# Antibody substitutions against a Microviridae nonstructural protein

The target is a nonstructural protein from unclassified Microviridae, possibly a single domain of it.

Target sequence: MKHAVFSVRDTCVGSFLLPMFFQNGAAAVRALGDAVNRPDKDNNFHQHPEHYQLYRVGDFDDETGMLESQVPEFLVDCQSLVR

Starting antibody Fv, with heavy and light chains each numbered sequentially: VH: QVQLQESGPGLVKPSETLSLTCTVSGGSISSGDYVWGWIRQPPGKGLEWIGSILNIRRTNYNPSLKSRVTISVDTSKNQFSLKMNSMTAADTAVYYCARDPDEDEVEHYFGADLHFLYWGQGTLVTVSS VL: QSALTQPPSVSGAPGQRVAISCTGSSADIGRDNYVHWYQQLPRTAPKLLIYGNDKRLSGVPDRFSGSQSGTSASLVITGLQPEDEADYFCQSFIINKQAAVFGTGTKVTVL

Backbone model:
Amino acid sequence: MKHAVFSVRDTCVGSFLLPMFFQNGAAAVRALGDAVNRPDKDNNFHQHPEHYQLYRVGDFDDETGMLESQVPEFLVDCQSLVR
Amino acid sequence: QVQLQESGPGLVKPSETLSLTCTVSGGSISSGDYVWGWIRQPPGKGLEWIGSILNIRRTNYNPSLKSRVTISVDTSKNQFSLKMNSMTAADTAVYYCARDPDEDEVEHYFGADLHFLYWGQGTLVTVSS
Amino acid sequence: QSALTQPPSVSGAPGQRVAISCTGSSADIGRDNYVHWYQQLPRTAPKLLIYGNDKRLSGVPDRFSGSQSGTSASLVITGLQPEDEADYFCQSFIINKQAAVFGTGTKVTVL
């Protein structure tokens, strides 16, 4: 079974955060939207949503153990997920 | 239970601006995290999403229509509206307003998905000289 | 804006099975989005039937089922009834455009 791999790009630093696994892009967007809307002074997704972008970056195959990269595919700006 | 009703002119001349209003009853347009949308259907043809508005403030538009479409809200009248500039015969269609489901009714989440549960009855707009 | 492709019509006798395909590009239907299905009776608004690829809305008969694989989705009606004669539309949501896209529609005729 292949697991989609996602990462958040920090546009202020120009780098990607540690990757995460979700079933698909919709699941990743749901999880990130919850993080964006959780109030906390130490939560940068909430404090500065305009700085973060979600990408799909690859797959992990749990039958072979292989990570498969792709050109990062933009999914959404965190600012678009603010409620 | 929320109900939606379209109103506006049935006839628009070419090059003029269409203005439609959706009146919401059985719920407040300014409450909750709902997406309010406009969808049209040319006679005998398929559905086309025009655009939507979330929480009375953030709009998203069909890229092919974006340059001539504006969706707005009047909270005092519990209404949202569609303006579409530069109408042509190709814009003749039934226009629907709609709202997405409550998250308690259907599993979904803003930004990850969009589908419409509540629909108005539709209003035919004909563009004719 | 490209619509999702559906066959213009399908037909079946009462009690038969019909299937309606819905296809798009990988951006329109794929791993990151869901496909929804609407029924439209003559001169009425569309009615949501199936959401999230395969979930029936409350009150929808279990003879309706949905599925999605690759860049394609399918609505299946088993045990076709005369009241199922309608137009059927698929719809997806394109996350990176925040835009809904409908299919071209399929007329189901009960023979």
């Amino acid at each position: 079974m292949k697991h989609a791999v996602f990462s958040v790009r920090d546009t202020c630093v120009g780098s990607f955060l540690l990757p995460m696994f979700f079933q698909n892009g919709a699941a990743a967007v749901r999880a990130l939207g919850d993080a964006v809307n959780r109030p906390d002074k130490d939560n940068n997704f909430h404090q500065h949503p305009e700085h973060y972008q979600l990408y799909r970056v690859g797959d992990f195959d749990d039958e072979t153990g292989m990570l498969e990269s792709q050109v990062p595919e933009f999914l959404v700006d965190c600012q678009s997920l603010v409620r | 239970q929320v109900q939606l009703q379209e109103s506006g002119p049935g006839l628009v001349k070419p090059s003029e601006t269409l203005s439609l209003t959706c009146t919401v009853s059985g719920g407040s347009i300014s409450s909750g995290d709902y997406v309010w949308g406009w969808i049209r259907q040319p006679p005998g043809k398929g559905l086309e999403w025009i655009g939507s508005i979330l929480n009375i403030r953030r709009t998203n538009y069909n890229p092919s229509l974006k340059s001539r479409v504006t969706i707005s809200v009047d909270t005092s009248k519990n209404q949202f509206s569609l303006k579409m500039n530069s109408m042509t015969a190709a814009d003749t269609a039934v226009y629907y307003c709609a709202r997405d489901p409550d998250e308690d009714e259907v599993e979904h989440y803003f930004g990850a998905d969009l589908h419409f549960l509540y629909w108005g009855q539709g209003t035919l707009v004909t563009v004719s000289s | 804006q490209s619509a999702l492709t559906q066959p213009p019509s399908v037909s079946g006798a009462p009690g038969q099975r019909v299937a309606i395909s819905c296809t798009g590009s990988s951006a329109d239907i794929g791993r990151d989005n869901y496909v929804h299905w609407y029924q439209q009776l003559p001169r009425t608004a569309p009615k949501l039937l199936i959401y999230g690829n395969d979930k029936r809305l409350s009150g929808v008969p279990d003879r309706f089922s949905g599925s999605q694989s690759g860049t394609s989705a399918s609505l299946v009606i088993t045990g076709l009834q005369p009241e199922d004669e309608a137009d059927y539309f698929c719809q997806s949501f394109i996350i990176n455009k925040q835009a809904a896209v409908f299919g071209t529609g399929t007329k189901v005729t009960v023979l």

Every structure and binding outcome described here is computed, not measured.

## Light p.Asp28Asn and p.Arg31Leu

Problem: What happens when CDR-L1 gives up these two charges?

Solution: Predicted binding is essentially unchanged, so the parent sequence stays. Light Leu31 rests against target Arg56 as arginine did, but loses the salt bridge to target Asp59. Relief from repulsion by Arg56 may offset that loss. Light residue 28 makes no lasting contact in either form.

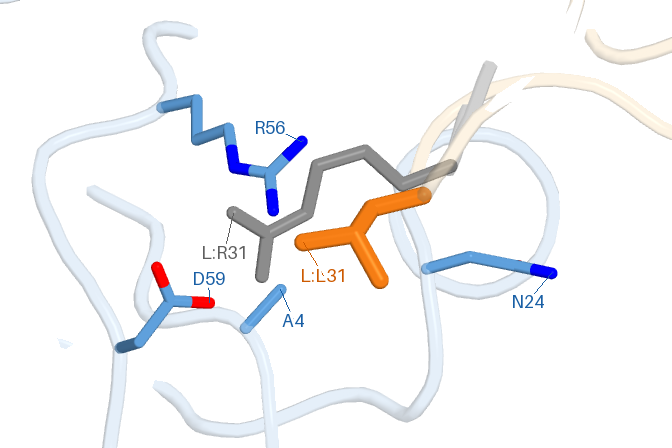
Light p.Arg31Leu near target Arg56 and Asp59, with the old side chain gray, the new one orange and target residues blue. Throughout, dashed lines are the polar contacts of just the one model drawn; the text goes by what most predictions agree on, which may be fewer bonds.

## Heavy p.Tyr109Gln

Problem: How does glutamine compare with tyrosine in CDR-H3?

Solution: Predicted affinity holds level, and tyrosine stays. Heavy Tyr109 lies against target Arg30, which glutamine only grazes. Heavy Ala112 now meets Arg30, perhaps compensating.

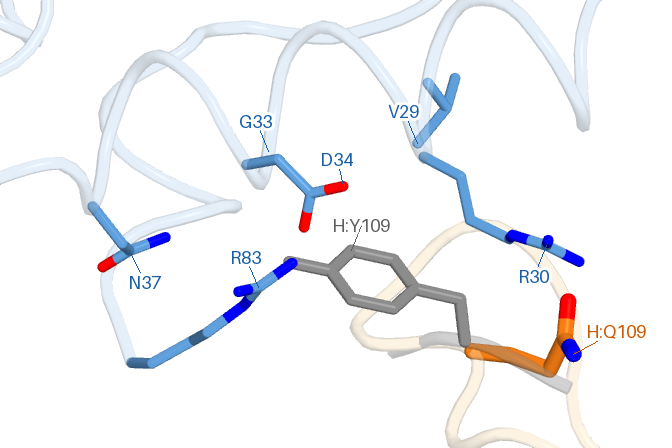
Heavy p.Tyr109Gln with target Val29, Arg30 and Asp34.

## Heavy p.Phe110Ser and p.Ala112Gly

Problem: What follows from shrinking two CDR-H3 side chains?

Solution: The predicted effect is positive, and this mutant becomes the parent sequence. Heavy residue 110 leaves target Leu81 and skims Arg30, while heavy residue 112 eases away from target Ala26 and Val29. Heavy Tyr109 gains target Ala26 and Ala27, and light Ile95 gains target Val76. Less bulk may let the loops settle differently, though neither substitution can be credited alone.

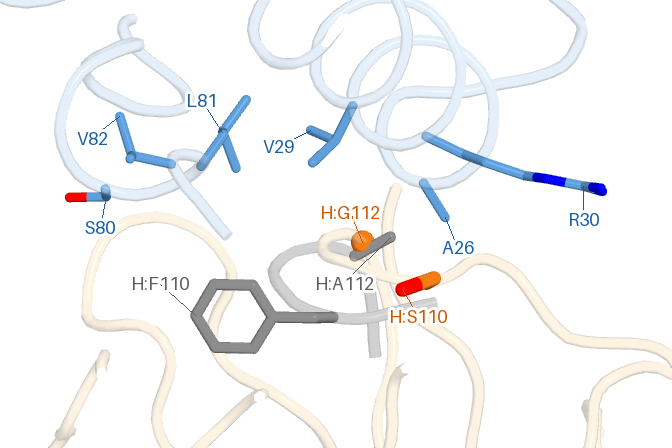
Heavy p.Phe110Ser and p.Ala112Gly with target Ala26, Val29, Arg30 and Leu81.

## Heavy p.Ser110Thr

Problem: What does an added methyl group do here?

Solution: Predicted affinity rises, and threonine is carried forward. Serine only brushes target Arg30, whereas threonine also brushes Val29 and Arg83. Heavy Arg57 regains a hydrogen bond to the target Arg83 backbone, although heavy Glu103 loses a salt bridge to Arg30. The branched side chain may steady the loop.

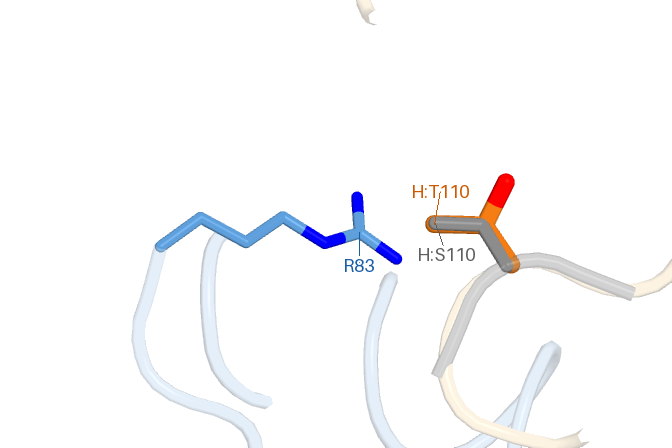
Heavy p.Ser110Thr beside target Arg83.

## Light p.Ile95Val

Problem: How does a shorter hydrophobic residue fare in CDR-L3?

Solution: Predicted binding is weaker, so isoleucine stays. Both residues nestle against target Val29 and Val76, so the contacts do not explain the drop. Isoleucine may simply fill this nonpolar patch better.

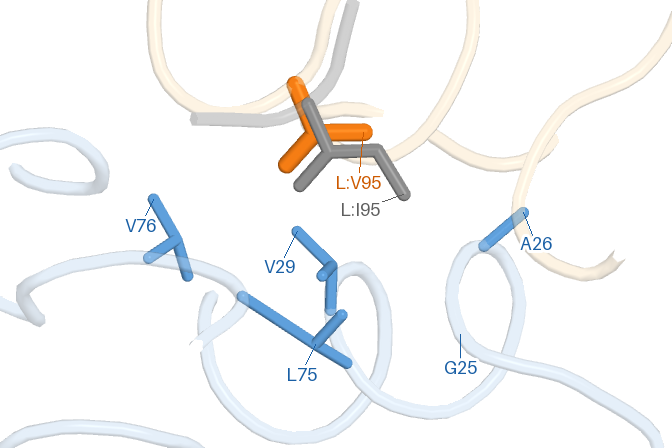
Light p.Ile95Val with target Val29, Leu75 and Val76.

## Heavy p.Thr110Gly and p.Gly111Tyr

Problem: What if the bulk in CDR-H3 moves one position along?

Solution: The predicted effect is negative, and the parent sequence stands. Heavy Gly110 loses threonine's light contacts. Heavy Tyr111 presses against target Gly33 and Leu81 and hydrogen-bonds to Asn37, where glycine only skimmed Val29 and Leu81. However, heavy Tyr109 leaves target Arg30, and light Asn96 loses its backbone hydrogen bond with target Leu75. The new contacts may come at the expense of the overall fit.

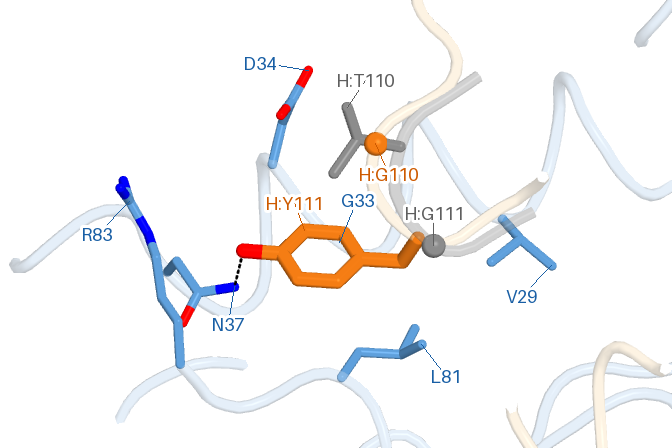
Heavy p.Thr110Gly and p.Gly111Tyr with target Gly33, Asn37 and Leu81.

## Light p.Asp32Ser

Problem: What changes when serine replaces this CDR-L1 aspartate?

Solution: Predicted affinity falls sharply, so aspartate stays. Light Asp32 forms a salt bridge with target Arg56 and a hydrogen bond to the Gly25 backbone, at the start of a helix. Serine makes only glancing contacts. Those polar interactions apparently outweigh any repulsion from nearby target Glu73.

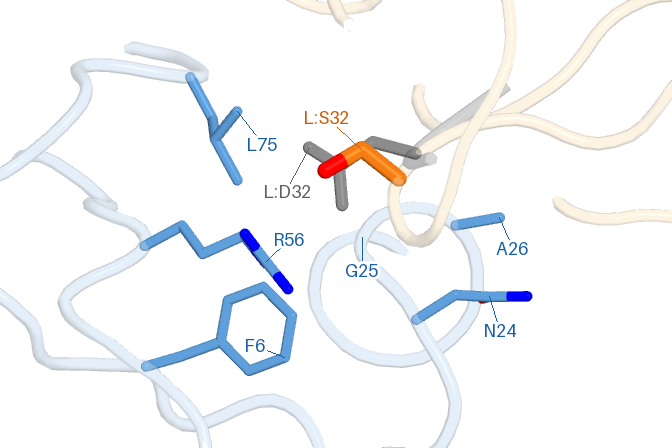
Light p.Asp32Ser with target Gly25, Ala26 and Arg56.

## Heavy p.Leu54Ile and p.Asn55Pro

Problem: How does CDR-H2 respond to an isoleucine and a proline?

Solution: Predicted binding is much weaker, and neither is kept. Heavy Leu54 lies against target Arg83 and heavy Asn55 grazes it, but neither replacement holds a contact. Heavy Arg57 also loses its hydrogen bond there. Both new residues restrict the backbone and may reshape the loop.

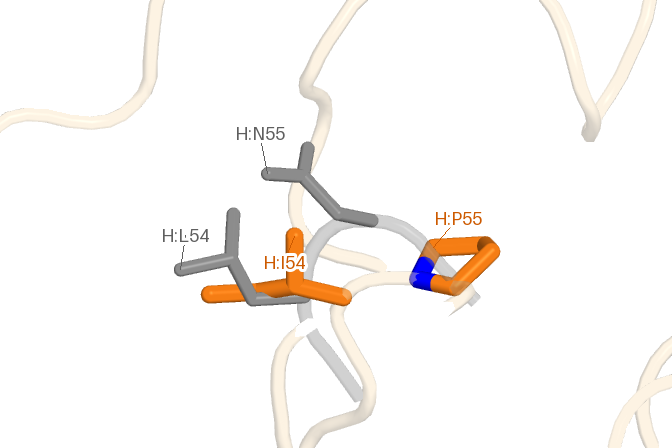
Heavy p.Leu54Ile and p.Asn55Pro, with the old binder laid onto the new pose and no target residue close enough to draw.

## Heavy p.Asn55His and light p.Arg31Glu

Problem: What comes of a ring in CDR-H2 and a charge reversal in CDR-L1?

Solution: The predicted effect is neutral, leaving the parent sequence in place. Heavy His55 meets target Arg83 more fully than asparagine does. Light Glu31 still leans on target Arg56 and now forms its salt bridge there instead of with Asp59. With opposite charges side by side on the target, either sign may find a partner.

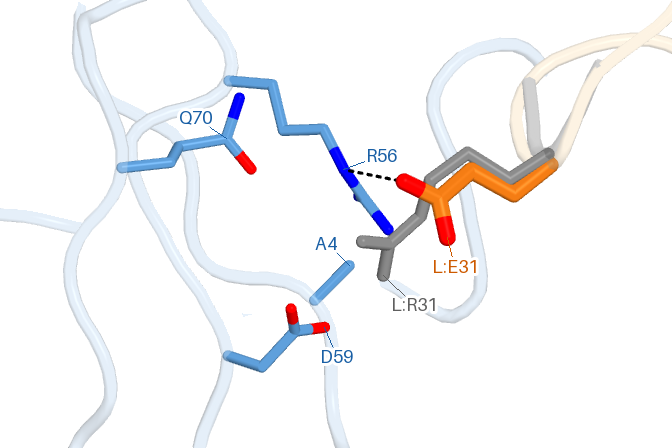
Light p.Arg31Glu with target Arg56 and Asp59.

## Heavy p.Tyr109Leu and light p.Asn96Ser

Problem: What do smaller residues in CDR-H3 and CDR-L3 do together?

Solution: Predicted binding is stronger, and this mutant becomes the parent sequence. Heavy Leu109 gives up target Ala26 and Ala27 but stays against Arg30, whose long aliphatic stem could suit leucine. Heavy Glu107 gains a salt bridge to Arg30, and heavy Thr110 settles against target Arg83. Light Ser96 preserves the backbone hydrogen bond with target Leu75. This mutant cannot separate the two contributions.

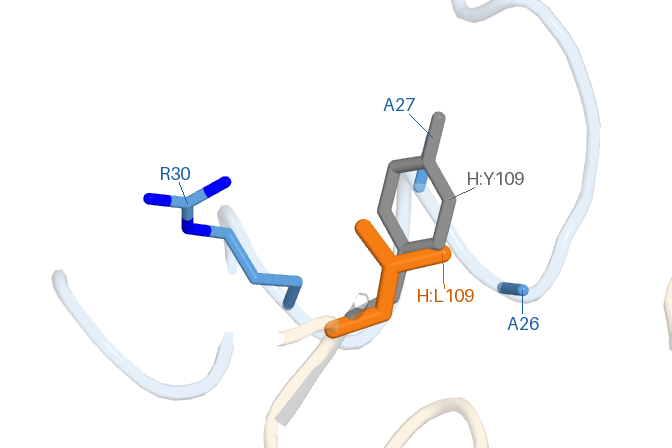
Heavy p.Tyr109Leu with target Ala26, Ala27 and Arg30.

## Heavy p.Leu109Tyr and p.Gly112Ala

Problem: What happens when two starting CDR-H3 residues return?

Solution: Predicted affinity falls, and the parent sequence is retained. Heavy Ala112 meets target Ala26, Val29 and Arg30 more closely than glycine does, but heavy Tyr109 fails to hold leucine's contact with Arg30. Heavy Arg58 and Thr110 also leave target Arg83. These losses seem to outweigh the local gain.

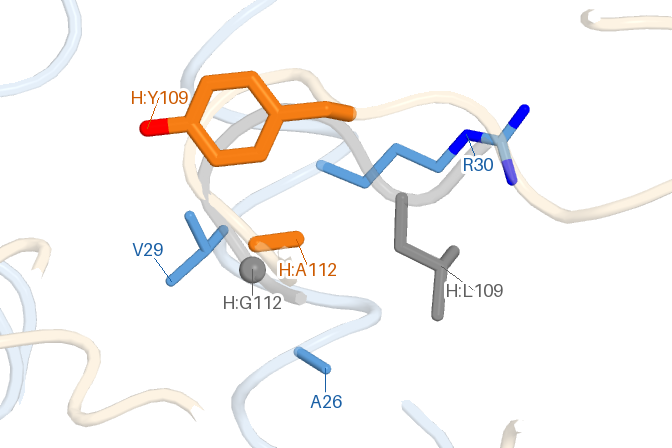
Heavy p.Leu109Tyr and p.Gly112Ala with target Ala26, Val29 and Arg30.

## Heavy p.Thr110Ser

Problem: How does serine compare with threonine now that leucine is next door?

Solution: The predicted effect is strongly negative, so threonine stays. Heavy Ser110 lies against target Arg30 instead of Arg83. Heavy Leu54 and Arg58 lose their packing with Arg83, and heavy Leu109 leaves Arg30. Threonine's methyl group may help position both heavy loops.

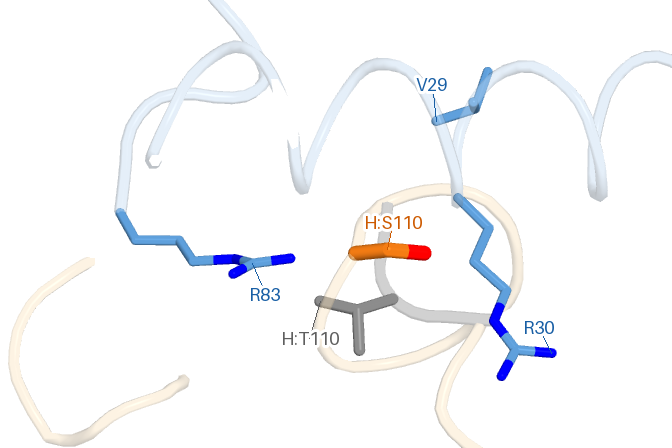
Heavy p.Thr110Ser with target Val29, Arg30 and Arg83.

## Heavy p.Leu109Tyr and light p.Arg31Thr

Problem: How does tyrosine in CDR-H3 combine with threonine in CDR-L1?

Solution: Predicted binding weakens greatly, and both are discarded. Heavy residue 109 loses target Arg30, and heavy Thr110 loses Arg83. Light Thr31 hydrogen-bonds to target Arg56 but lacks arginine's packing there and its salt bridge to Asp59. Leucine and glutamate both keep that packing, so threonine may be too short.

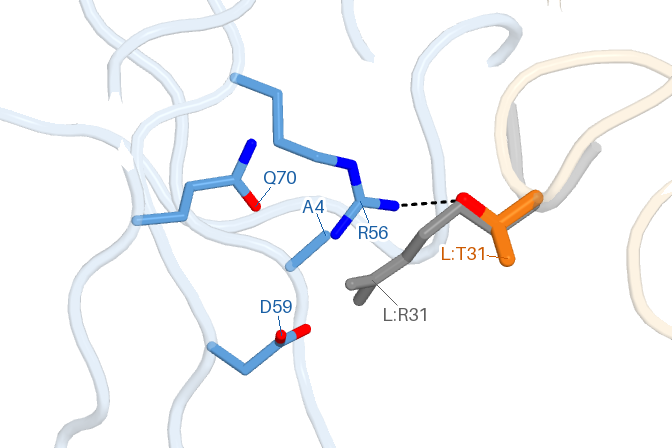
Light p.Arg31Thr with target Arg56 and Asp59.

## Heavy p.Leu109Tyr and p.Thr110Ser

Problem: What do these neighboring substitutions do in combination?

Solution: Predicted affinity falls, so the parent sequence stays. Heavy Tyr109 leaves target Arg30, and heavy Ser110 shifts there from Arg83. Heavy Glu107 loses its salt bridge, and heavy Arg58 its packing with target Ser80 and Arg83. The drop is milder than with serine alone, which the contacts do not explain.

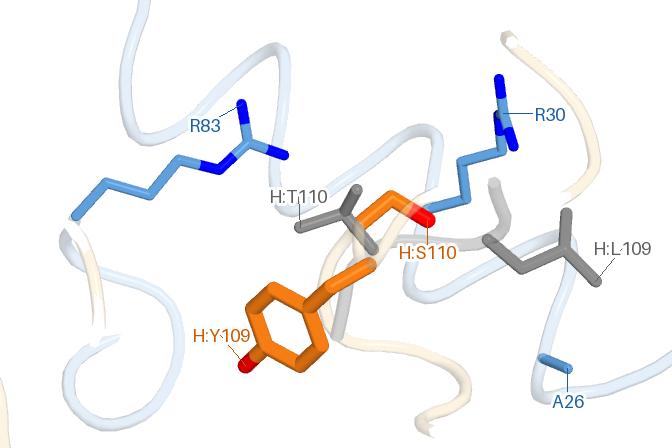
Heavy p.Leu109Tyr and p.Thr110Ser with target Ala26, Arg30 and Arg83.

## Heavy p.Thr110Ser and p.Gly111Leu

Problem: How does serine fare with a leucine following it?

Solution: Predicted binding is far weaker, and the mutant is dropped. Heavy Leu111 sits more firmly against target Leu81 than glycine does, while heavy Ser110 again trades target Arg83 for Arg30. Serine alone gives a similarly large drop, so leucine offers no evident rescue but cannot be blamed.

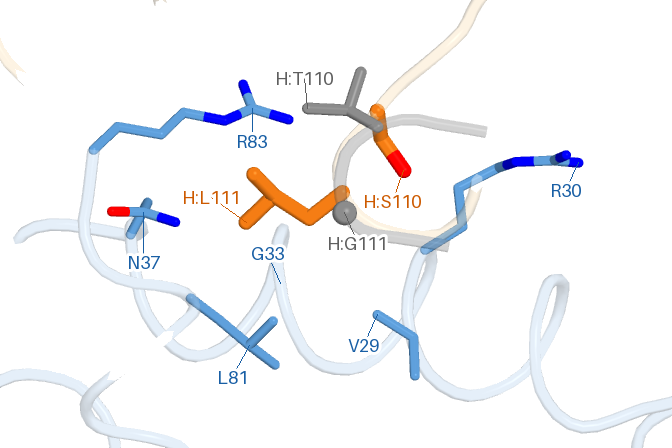
Heavy p.Thr110Ser and p.Gly111Leu with target Arg30, Leu81 and Arg83.

## Heavy p.Arg58Glu and p.Leu109Tyr

Problem: What does a CDR-H2 charge reversal do alongside the tyrosine?

Solution: Predicted affinity falls steeply, and the parent sequence remains. The mutant's placement is too uncertain to read contacts from. In the parent sequence, heavy Arg58 hydrogen-bonds to the backbone of target Gln79, Ser80 and Val82. Glutamate cannot donate such bonds, which plausibly contributes to the loss.

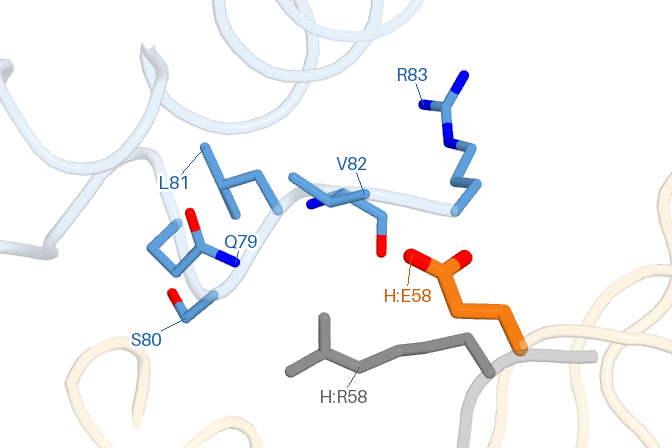
Heavy p.Arg58Glu with target Gln79, Ser80, Val82 and Arg83.

## Heavy p.Leu109Tyr

Problem: What does the tyrosine do by itself?

Solution: The predicted effect is negative, so leucine stays. Heavy residue 109 loses target Arg30, and heavy Thr110 loses Arg83. This isolates a preference for leucine in this parent sequence. It also suggests that light Thr31 and heavy Glu58 add costs of their own, whereas heavy Ala112 adds no clear one.

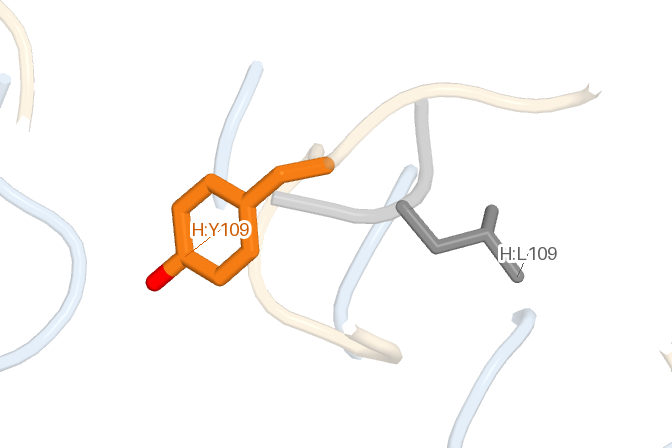
Heavy p.Leu109Tyr, with the old binder laid onto the new pose and no target residue close enough to draw.

## Heavy p.Arg57Ile and p.Thr110Asn

Problem: What results from changing these two neighbors of target Arg83?

Solution: Predicted binding is much weaker, and neither is adopted. Heavy residue 57 only grazes Arg83 in either form. Heavy Asn110 replaces threonine's close fit there with faint contacts to target Arg30 and Arg83. The missing methyl group may matter again, though the isoleucine could share the cost.

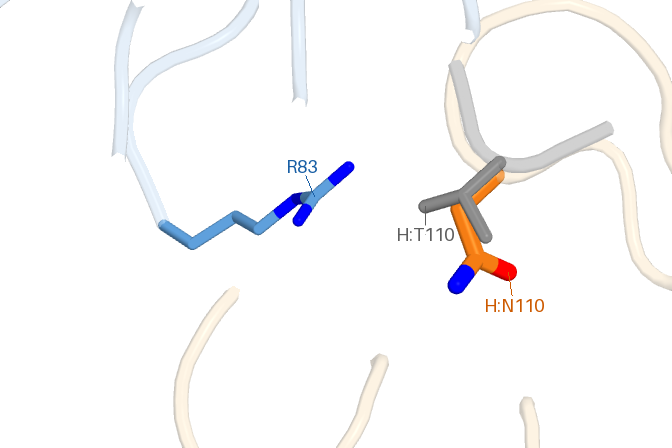
Heavy p.Thr110Asn beside target Arg83.

## What this target wants from a binder

The best design carries heavy p.Tyr109Leu, p.Phe110Thr and p.Ala112Gly, with light p.Asn96Ser. Its predicted binding is far stronger than that of the starting antibody, and its modelled interface is moderately confident.

Final sequence: VH: QVQLQESGPGLVKPSETLSLTCTVSGGSISSGDYVWGWIRQPPGKGLEWIGSILNIRRTNYNPSLKSRVTISVDTSKNQFSLKMNSMTAADTAVYYCARDPDEDEVEHLTGGDLHFLYWGQGTLVTVSS VL: QSALTQPPSVSGAPGQRVAISCTGSSADIGRDNYVHWYQQLPRTAPKLLIYGNDKRLSGVPDRFSGSQSGTSASLVITGLQPEDEADYFCQSFIISKQAAVFGTGTKVTVL

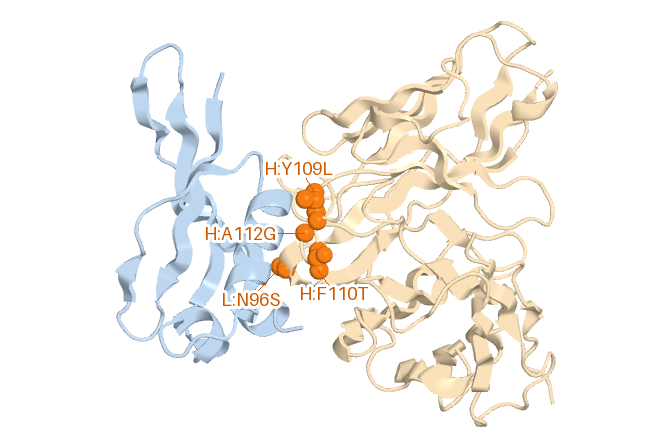
The final complex, with the target pale blue, the binder pale orange and side chains that differ from the start as orange spheres.

On the heavy chain, the predictions favor a hold on the target's C-terminus: Arg58 donates hydrogen bonds to its backbone, while Leu54 and the small, branched Thr110 lie against target Arg83. Target Arg30 is met by an aliphatic heavy Leu109 and an acidic heavy Glu107. Heavy positions 111 and 112 remain glycine, as larger residues bring no predicted gain in the combinations tried.

On the light chain, they favor an acidic Asp32 facing target Gly25 and Arg56, and a hydrophobic Ile95 against target Val29 and Val76. Light residue 96 binds target Leu75 through its backbone in the model, and light position 31 appears to accept varied side chains long enough to rest on Arg56.

The predictions disfavor serine at light 32 or heavy 110, valine at light 95 and a return to tyrosine at heavy 109. Less certainly, since each is tested only with another substitution, they disfavor proline at heavy 55, glutamate at heavy 58 and threonine at light 31.